# Side-chain swaps in a minibinder against a bacterial cupin

An asparagine stood out at the binding site of the target, a bacterial cupin domain-containing protein. It lay in a loop near the C-terminus, where the second and third helices of a 70-residue minibinder both hydrogen-bonded to it.

Target sequence: MNKYNISDFVRGWIVGGFEPTLFNTTDVEFAIQEFKKGDKEANHCHKIATEITVIVQGKALMKDMILNKGDIVKISPGEYTNFEALEDTTTAVIKLPGALNDKYLEE

Starting binder: QSAFELAKEAFEEAEKNPTKENLKKFKKRLLEFNKAIEKGEYPDALQRLAALADRYVDDFFRLENELAKQ

Folding the sequences together gives this model.
Amino acid sequence: MNKYNISDFVRGWIVGGFEPTLFNTTDVEFAIQEFKKGDKEANHCHKIATEITVIVQGKALMKDMILNKGDIVKISPGEYTNFEALEDTTTAVIKLPGALNDKYLEE
Amino acid sequence: QSAFELAKEAFEEAEKNPTKENLKKFKKRLLEFNKAIEKGEYPDALQRLAALADRYVDDFFRLENELAKQ
Repeated sequence: MNKYNISDFVRGWIVGGFEPTLFNTTDVEFAIQEFKKGDKEANHCHKIATEITVIVQGKALMKDMILNKGDIVKISPGEYTNFEALEDTTTAVIKLPGALNDKYLEE
Repeated sequence: QSAFELAKEAFEEAEKNPTKENLKKFKKRLLEFNKAIEKGEYPDALQRLAALADRYVDDFFRLENELAKQ
């Protein structure tokens, strides 16, 4: 077995149809993402994938919901979301199916 | 100049000088590059180019975060 680190990957994306990856597949995308307090993501959606985001550590705001450790959000295709880390926060993200070029910023 | 090269240049400009105006330009070039991929203008390397488009969106978020800290 081989050892890797989250920092070996682009934006924590470990599995999916991109490079680098530990497992090249279009069935799923998986990431561990780390945010510093105050980090934000602009409003965006996915048109193909369902996203499930788990707060592994920390605290975040998504739309009008405060999310703590252990909280899970399921985001449907076409649903716009945002993100703000209220403390240093780690998330686990899975997208089903995997879909490259599926992130759409609000115009 | 290709949609990819325009997006790369706009990113480099925004990285050197992260202003609201430069970030808007970068966002515009990302949208144009994304549309070019959807139209099939990059068919011989679609998977690699689509992955680059997603990474530029992540770079946009990173630059926005840096601007907000000012």

That asparagine, N101, led into a target strand bearing K103, Y104 and L105. Binder helix 3 also reached the target's V10 and R11 and the stretch from D39 to H44. All structures and binding effects described here were predicted by computation, and none was measured in a laboratory. In each round, a script made one or two swaps in the incumbent, the best design so far.

## Round 1: D54N

Binder D54, on helix 3, lay against target N101 and hydrogen-bonded to its backbone. Changing it to asparagine was expected to hurt, and the variant could not be placed reliably on the target. Asparagine keeps the size but drops the charge, so a carboxylate may have been the better partner for this backbone.

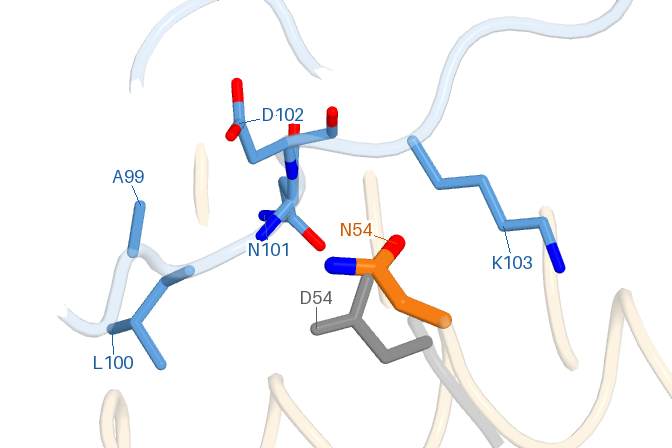
D54N beside target residues A99 to K103, with the old side chain in gray, the new one in orange and the target's residues in blue. These views use one predicted model apiece and draw its polar contacts as dashes; the text follows the consensus of the predictions, so the two can differ.

## Round 2: R55E

On helix 3, R55 rested on target V10 and hydrogen-bonded to the backbone of target E19. Reversing its charge gave a predicted loss, with no dependable binding arrangement. Glutamate cannot donate that hydrogen bond, and E19 may also have repelled it.

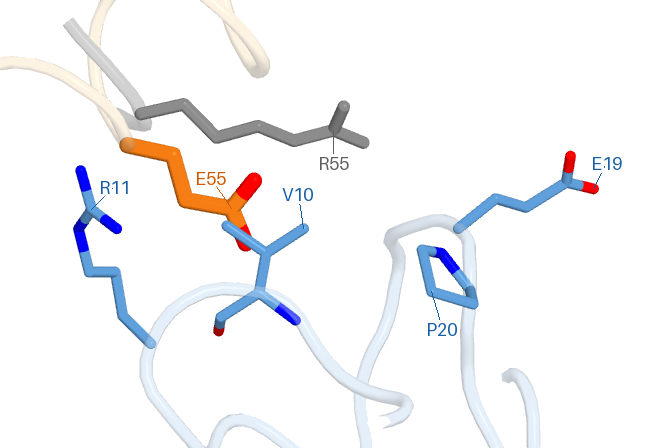
R55E laid onto the earlier design's pose, near target V10, R11, E19 and P20.

## Round 3: Q47H + K69R

At opposite ends of helix 3, Q47 grazed target L100 and K69 formed a salt bridge with target D39. The pair of swaps produced a large predicted gain and entered the incumbent.

H47 settled against L100 and hydrogen-bonded to the backbone of target G17, while R69 kept the salt bridge. Binder N34 now met target Y104, and binder D54 added a bond to the target's K103 backbone, though close to acidic E29. Histidine may have anchored its end of the helix, but neither swap was tested alone.

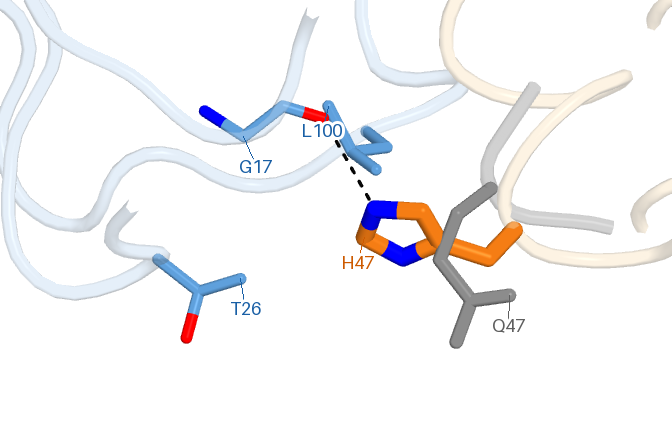
Q47H with target G17, T26 and L100.

## Round 4: I37T

I37, on helix 2, leaned on target N101. The predicted effect of threonine was negative. T37 made its own hydrogen bond to N101, and binder A53 gained contact there, but N101 lost its bond to the binder's N34 backbone and its packing with A50. Binder E38 also lost its bond to target Y104. The new polar contact seemed to disturb a better arrangement.

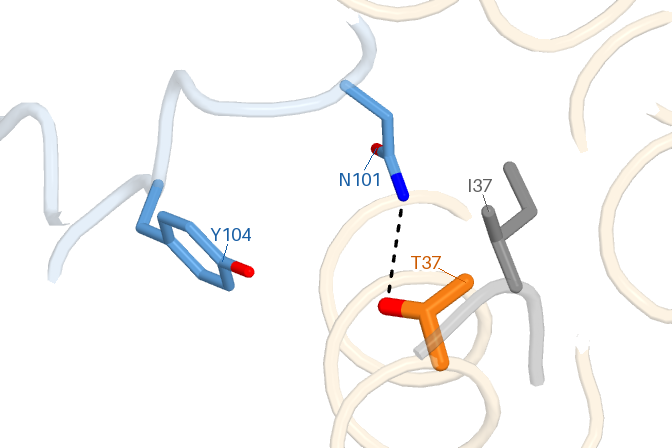
I37T next to target N101 and Y104.

## Round 5: E38A

E38, on helix 2, formed a salt bridge with target K47 and met target Y104 through both packing and a hydrogen bond. Trimming it to alanine was expected to help greatly, and the swap was carried forward.

A38 only brushed N101 and Y104, while binder D58 no longer sat near the like charge of target E41. These contacts did not readily explain so large a gain, since apparently favorable interactions had been removed.

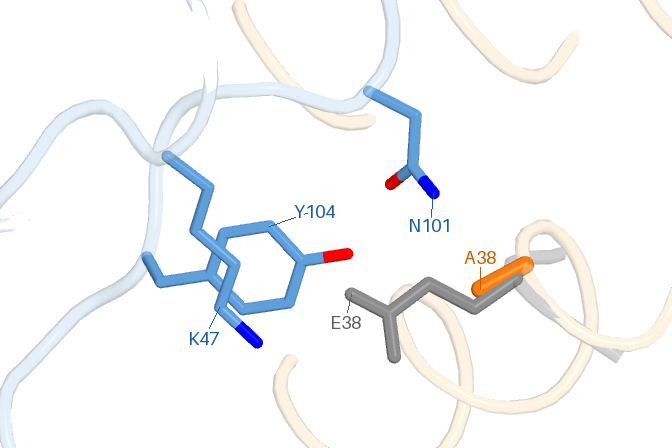
E38A among target K47, N101 and Y104.

## Round 6: N65H

Late in helix 3, N65 contacted target D39 and hydrogen-bonded to the backbone of target K40. Histidine brought a large predicted loss and left the binder's position uncertain. Its ring may have been too bulky to reproduce the small amide's backbone bond.

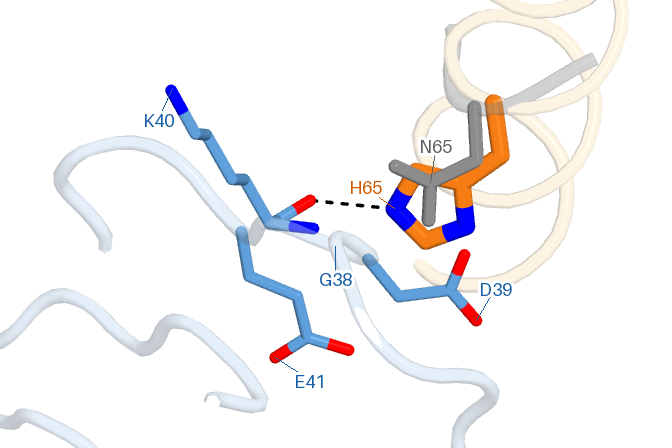
N65H beside target G38, D39, K40 and E41.

## Round 7: E64L

E64, on helix 3, made only glancing contact with target A42. With leucine, the predicted effect was strongly negative, and no trustworthy model of the complex emerged. So slight a contact did not account for the result, although a greasy side chain may have suited this position poorly.

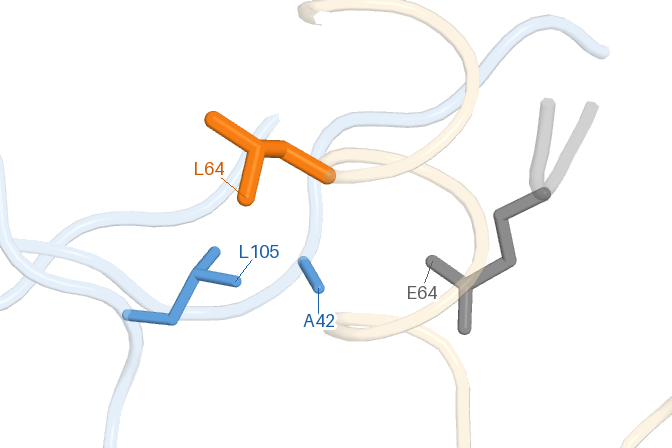
E64L laid onto the earlier design's pose, near target A42 and L105.

## Round 8: N34H

N34, on helix 2, hydrogen-bonded to target N101 through both backbone and side chain, and lay against target Y104. Histidine here was expected to hurt. H34 kept the backbone bond, packed against both residues and bonded to the backbone of target K103, but gave up the side-chain bond to N101. Binder D54 gained packing with K103, and binder D58 moved near target E41. The rigid ring perhaps fitted less comfortably than an amide.

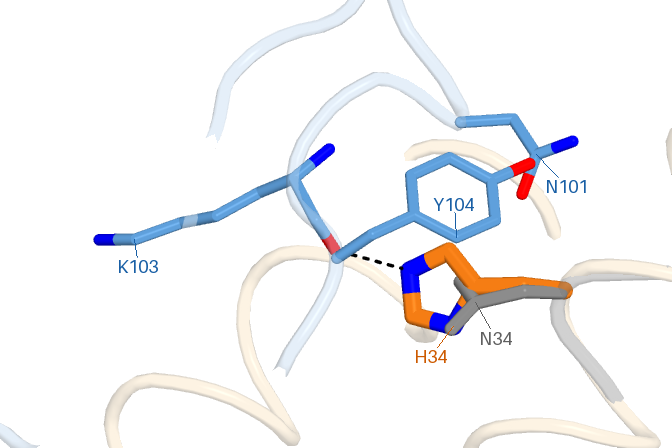
N34H with target N101, K103 and Y104.

## Round 9: A38E + F60Y

A38, on helix 2, skimmed target N101 and Y104, while F60, on helix 3, sat on target L105. The predicted effect was about neutral, so the incumbent stayed.

E38 recovered its contacts with target K47 and Y104, and Y60 remained on L105. Binder R55 and R62 lost packing with target W13 and R11, respectively. Given round 5, tyrosine might have offset a cost of glutamate, but it was never tested separately.

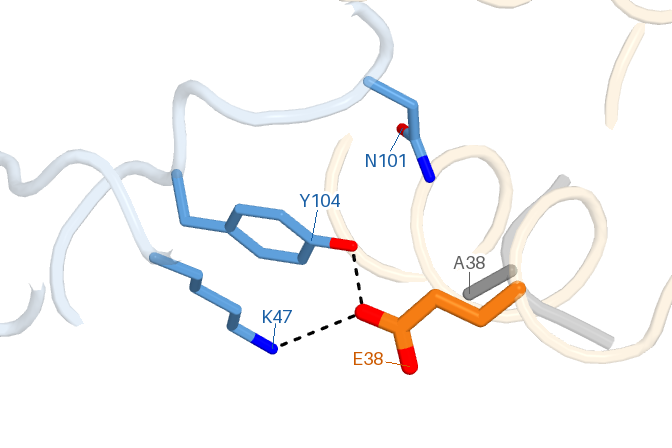
A38E among target K47, N101 and Y104.

## Round 10: F60W

The binder's F60, resting on target L105, was next enlarged to tryptophan. The result was a large predicted loss. W60 reached target A42 as well as L105, and binder A51 and D54 gained contact with target L100. However, binder N34 lost its packing with target Y104, as did D58 with target R11. The larger ring probably shifted the fit across the interface.

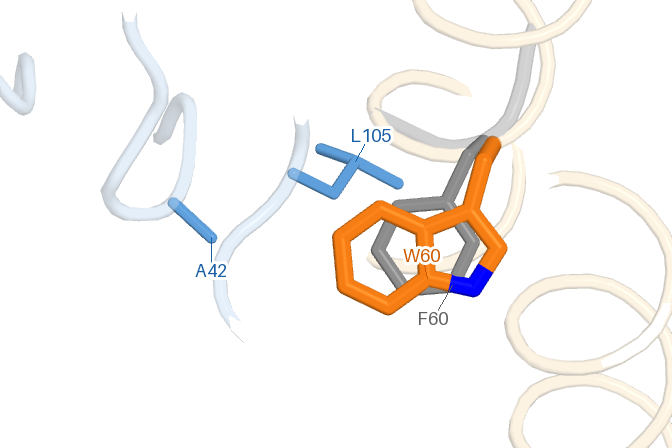
F60W next to target A42 and L105.

## Round 11: D54E + D58N

In the middle of helix 3, D54 hydrogen-bonded to the target backbone at N101, D102 and K103. Binder D58 touched target R11, hydrogen-bonded to W13 and formed a salt bridge with K103. Together the swaps were expected to hurt badly, and the binder found no convincing placement. Extra length at 54 could have spoiled the backbone bonds, and a neutral 58 could not keep the salt bridge, but their shares were not separable.

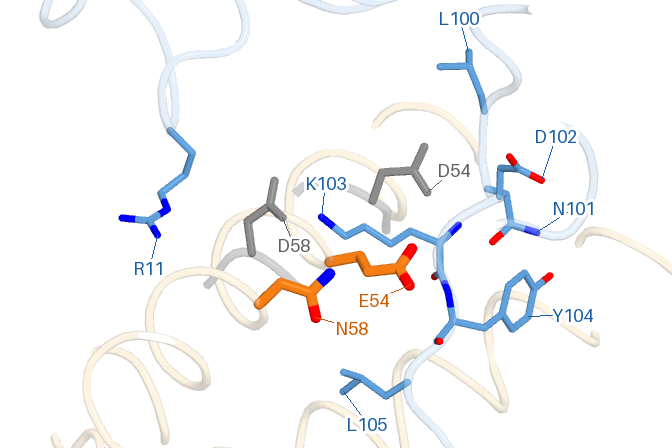
D54E + D58N laid onto the earlier design's pose, with target R11 and L100 to L105.

## Round 12: F61M

The ring of F61, on helix 3, nestled among target E41, A42, H44 and L105. Methionine had a strongly negative predicted effect. M61 retained only E41 and H44, and binder R62 lost its packing with target R11. A thin, flexible chain apparently could not span this surface as the broad ring had.

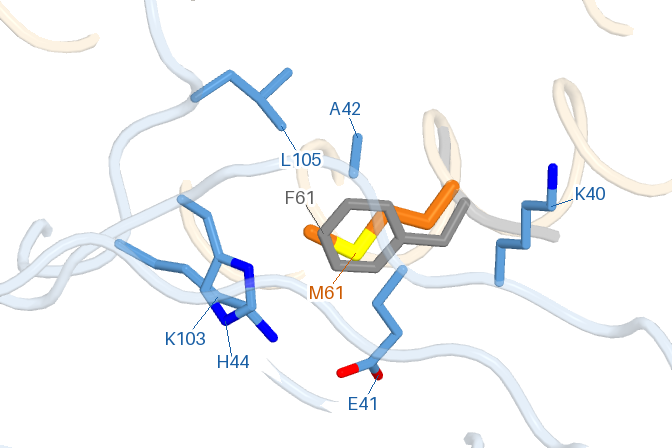
F61M amid target K40, E41, A42, H44, K103 and L105.

## Round 13: E64T

Binder E64, just within reach of target A42, was changed to threonine. A large predicted loss followed, without a reliable pose. Threonine is a poor helix former, but helix-friendly leucine had also fared badly. Loss of the charge was therefore a plausible shared cause, though no target contact showed why.

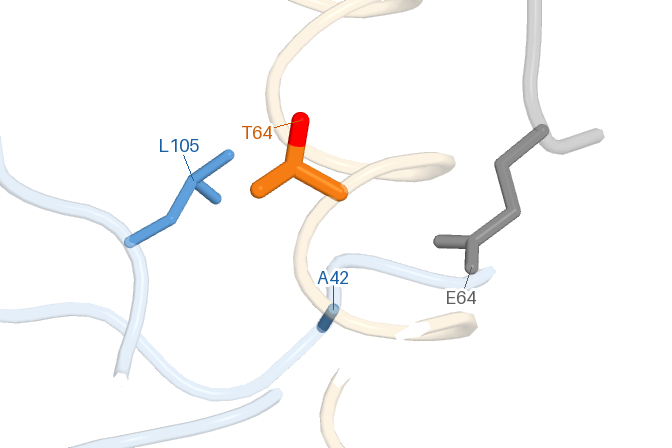
E64T laid onto the earlier design's pose, near target A42 and L105.

## Round 14: L31K

L31, on helix 2, lay against E107, the target's last residue. Lysine was expected to hurt severely, and the model gave no firm position for the binder. Although lysine could in principle pair with that glutamate, leucine's nonpolar bulk may have mattered more, either at the interface or within the binder's fold.

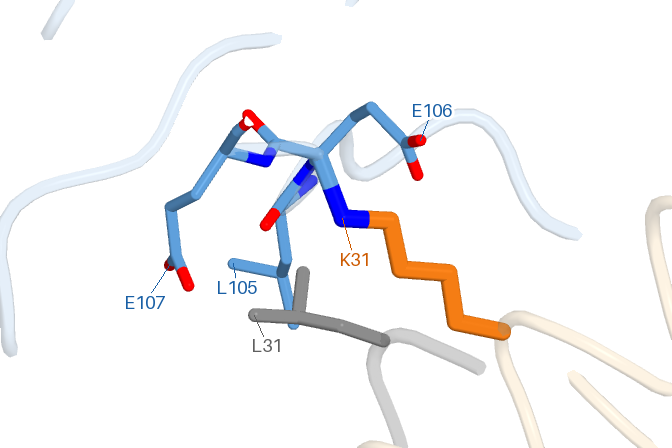
L31K beside target L105, E106 and E107.

## Round 15: A53E

A53, on helix 3, lightly touched target N101. Glutamate led to a large predicted loss. E53 found no lasting target partner, and N101 lost its hydrogen bonds to the backbones of binder N34 and A50, along with its packing against A50. Binder L31 gained contact with target L105. The longer, charged side chain likely disrupted the close seating of N101.

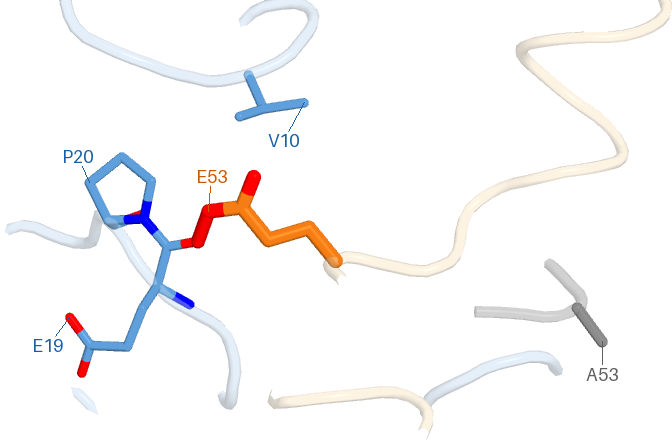
A53E with the old binder laid onto the new pose, showing target V10, E19 and P20.

## Round 16: K27R + R62W

K27, on helix 2, lay on target L105 and hydrogen-bonded to the E106 backbone. R62, on helix 3, touched target R11 despite their shared charge. The predicted effect was sharply negative.

R27 kept the lysine's contacts, and W62 met R11 without the repulsion. Binder R55 lost contact with target W13, and binder D58 approached target E41. These modest changes neither explained the size of the loss nor singled out either swap.

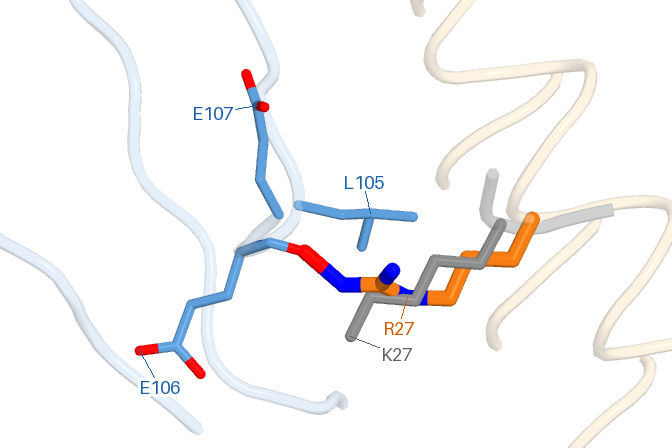
K27R with target L105, E106 and E107.

## Round 17: I37N + N65D

I37, on helix 2, flanked target N101, while N65, on helix 3, touched target D39 and bonded to the K40 backbone. This combination was expected to hurt greatly, and its binding geometry remained unresolved. N37 may have sacrificed nonpolar packing, and D65 may have been repelled by D39. Either or both could have been responsible.

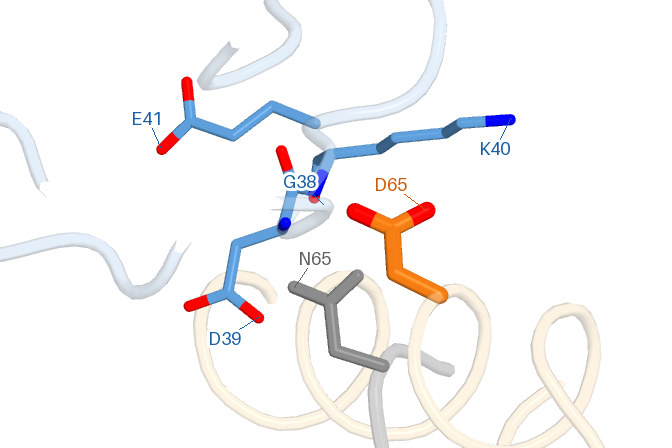
N65D laid onto the earlier design's pose, beside target G38 to E41.

## Round 18: N34Q

Binder N34, which bonded to target N101 and rested on Y104, was lengthened by one methylene group. This gave a predicted gain, and the variant became the incumbent.

Q34 kept its backbone bond to N101, packed against N101 and Y104, and hydrogen-bonded to the backbone of target K103. Binder L31 gained contact with Y104, as did binder F61 with K103, although D58 neared target E41 and R62 lost packing with target R11. Histidine had made the same direct contacts in round 8, so glutamine's advantage perhaps lay in a flexibility that let its neighbors settle.

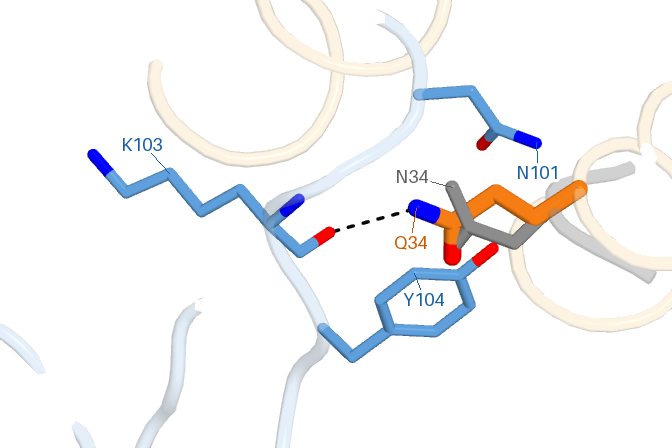
N34Q with target N101, K103 and Y104.

## Round 19: D54T + D59Y

On helix 3, D54 held the target backbone from N101 to K103, and D59 scarcely reached target R11. The swaps brought a large predicted loss. T54 bonded only to the N101 backbone, while Y59 lay on target V10. Binder L31, A50 and F61 lost packing with target Y104, N101 and K103, respectively. The reduced backbone bonding was a plausible cause, in line with round 1, but tyrosine could have contributed.

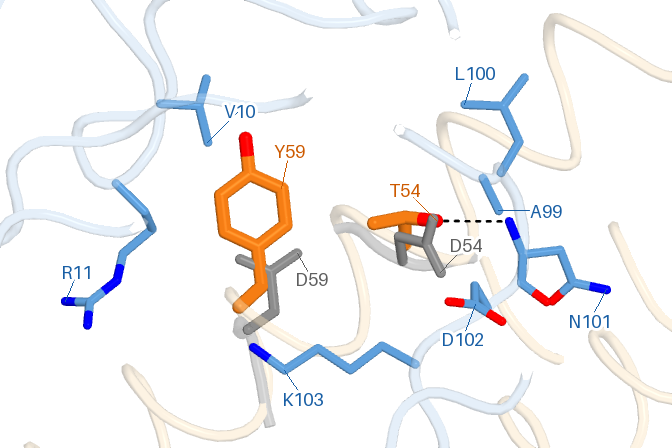
D54T + D59Y with target V10, R11 and A99 to K103.

## The final design

The best design came from round 18 and carried N34Q + E38A + Q47H + K69R. It represented a large predicted gain over the start, and its interface was modelled with confidence.

Final binder: QSAFELAKEAFEEAEKNPTKENLKKFKKRLLEFQKAIAKGEYPDALHRLAALADRYVDDFFRLENELARQ

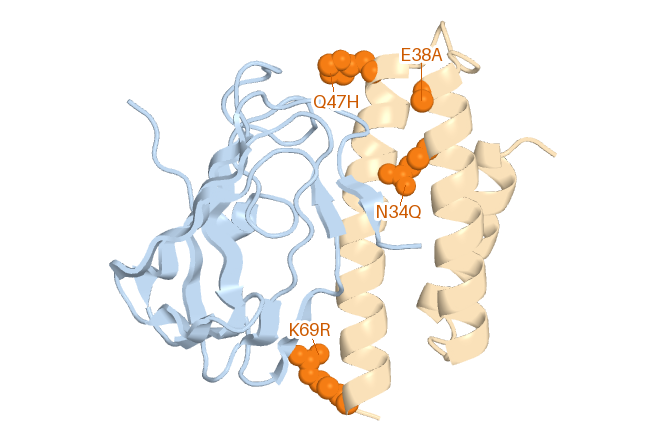
The whole final complex, with the target in pale blue, the binder in pale orange and the side chains that differ from the start as orange spheres.

## What this target wanted from a binder

The predictions favored a close fit around target L100 to L105. Aspartate at binder position 54 and glutamine at 34 hydrogen-bonded to the backbone of that segment, while binder I37 and A50 packed around N101. Alanine was preferred to glutamate at 53 and, when swapped alone, at 38. Binder K27, L31, V57, F60 and F61 covered the target's K103 to E107, with phenylalanine favored over methionine at 61 and over tryptophan at 60.

Along helix 3, the favored design used aspartate at 58 for target W13 and K103, arginine at 55 for V10, and asparagine at 65 for the K40 backbone. Histidine at 47, facing target G17 and L100, and arginine at 69, facing D39, were supported only as a pair.

The predictions argued against altering binder D54, putting lysine at 31 or threonine at 37, reversing the charge at 55, and placing histidine at 34 or 65. They also favored keeping E64 despite its minimal contact. New contacts were no guarantee of predicted benefit, especially when they came at the expense of the fit around target N101 and Y104.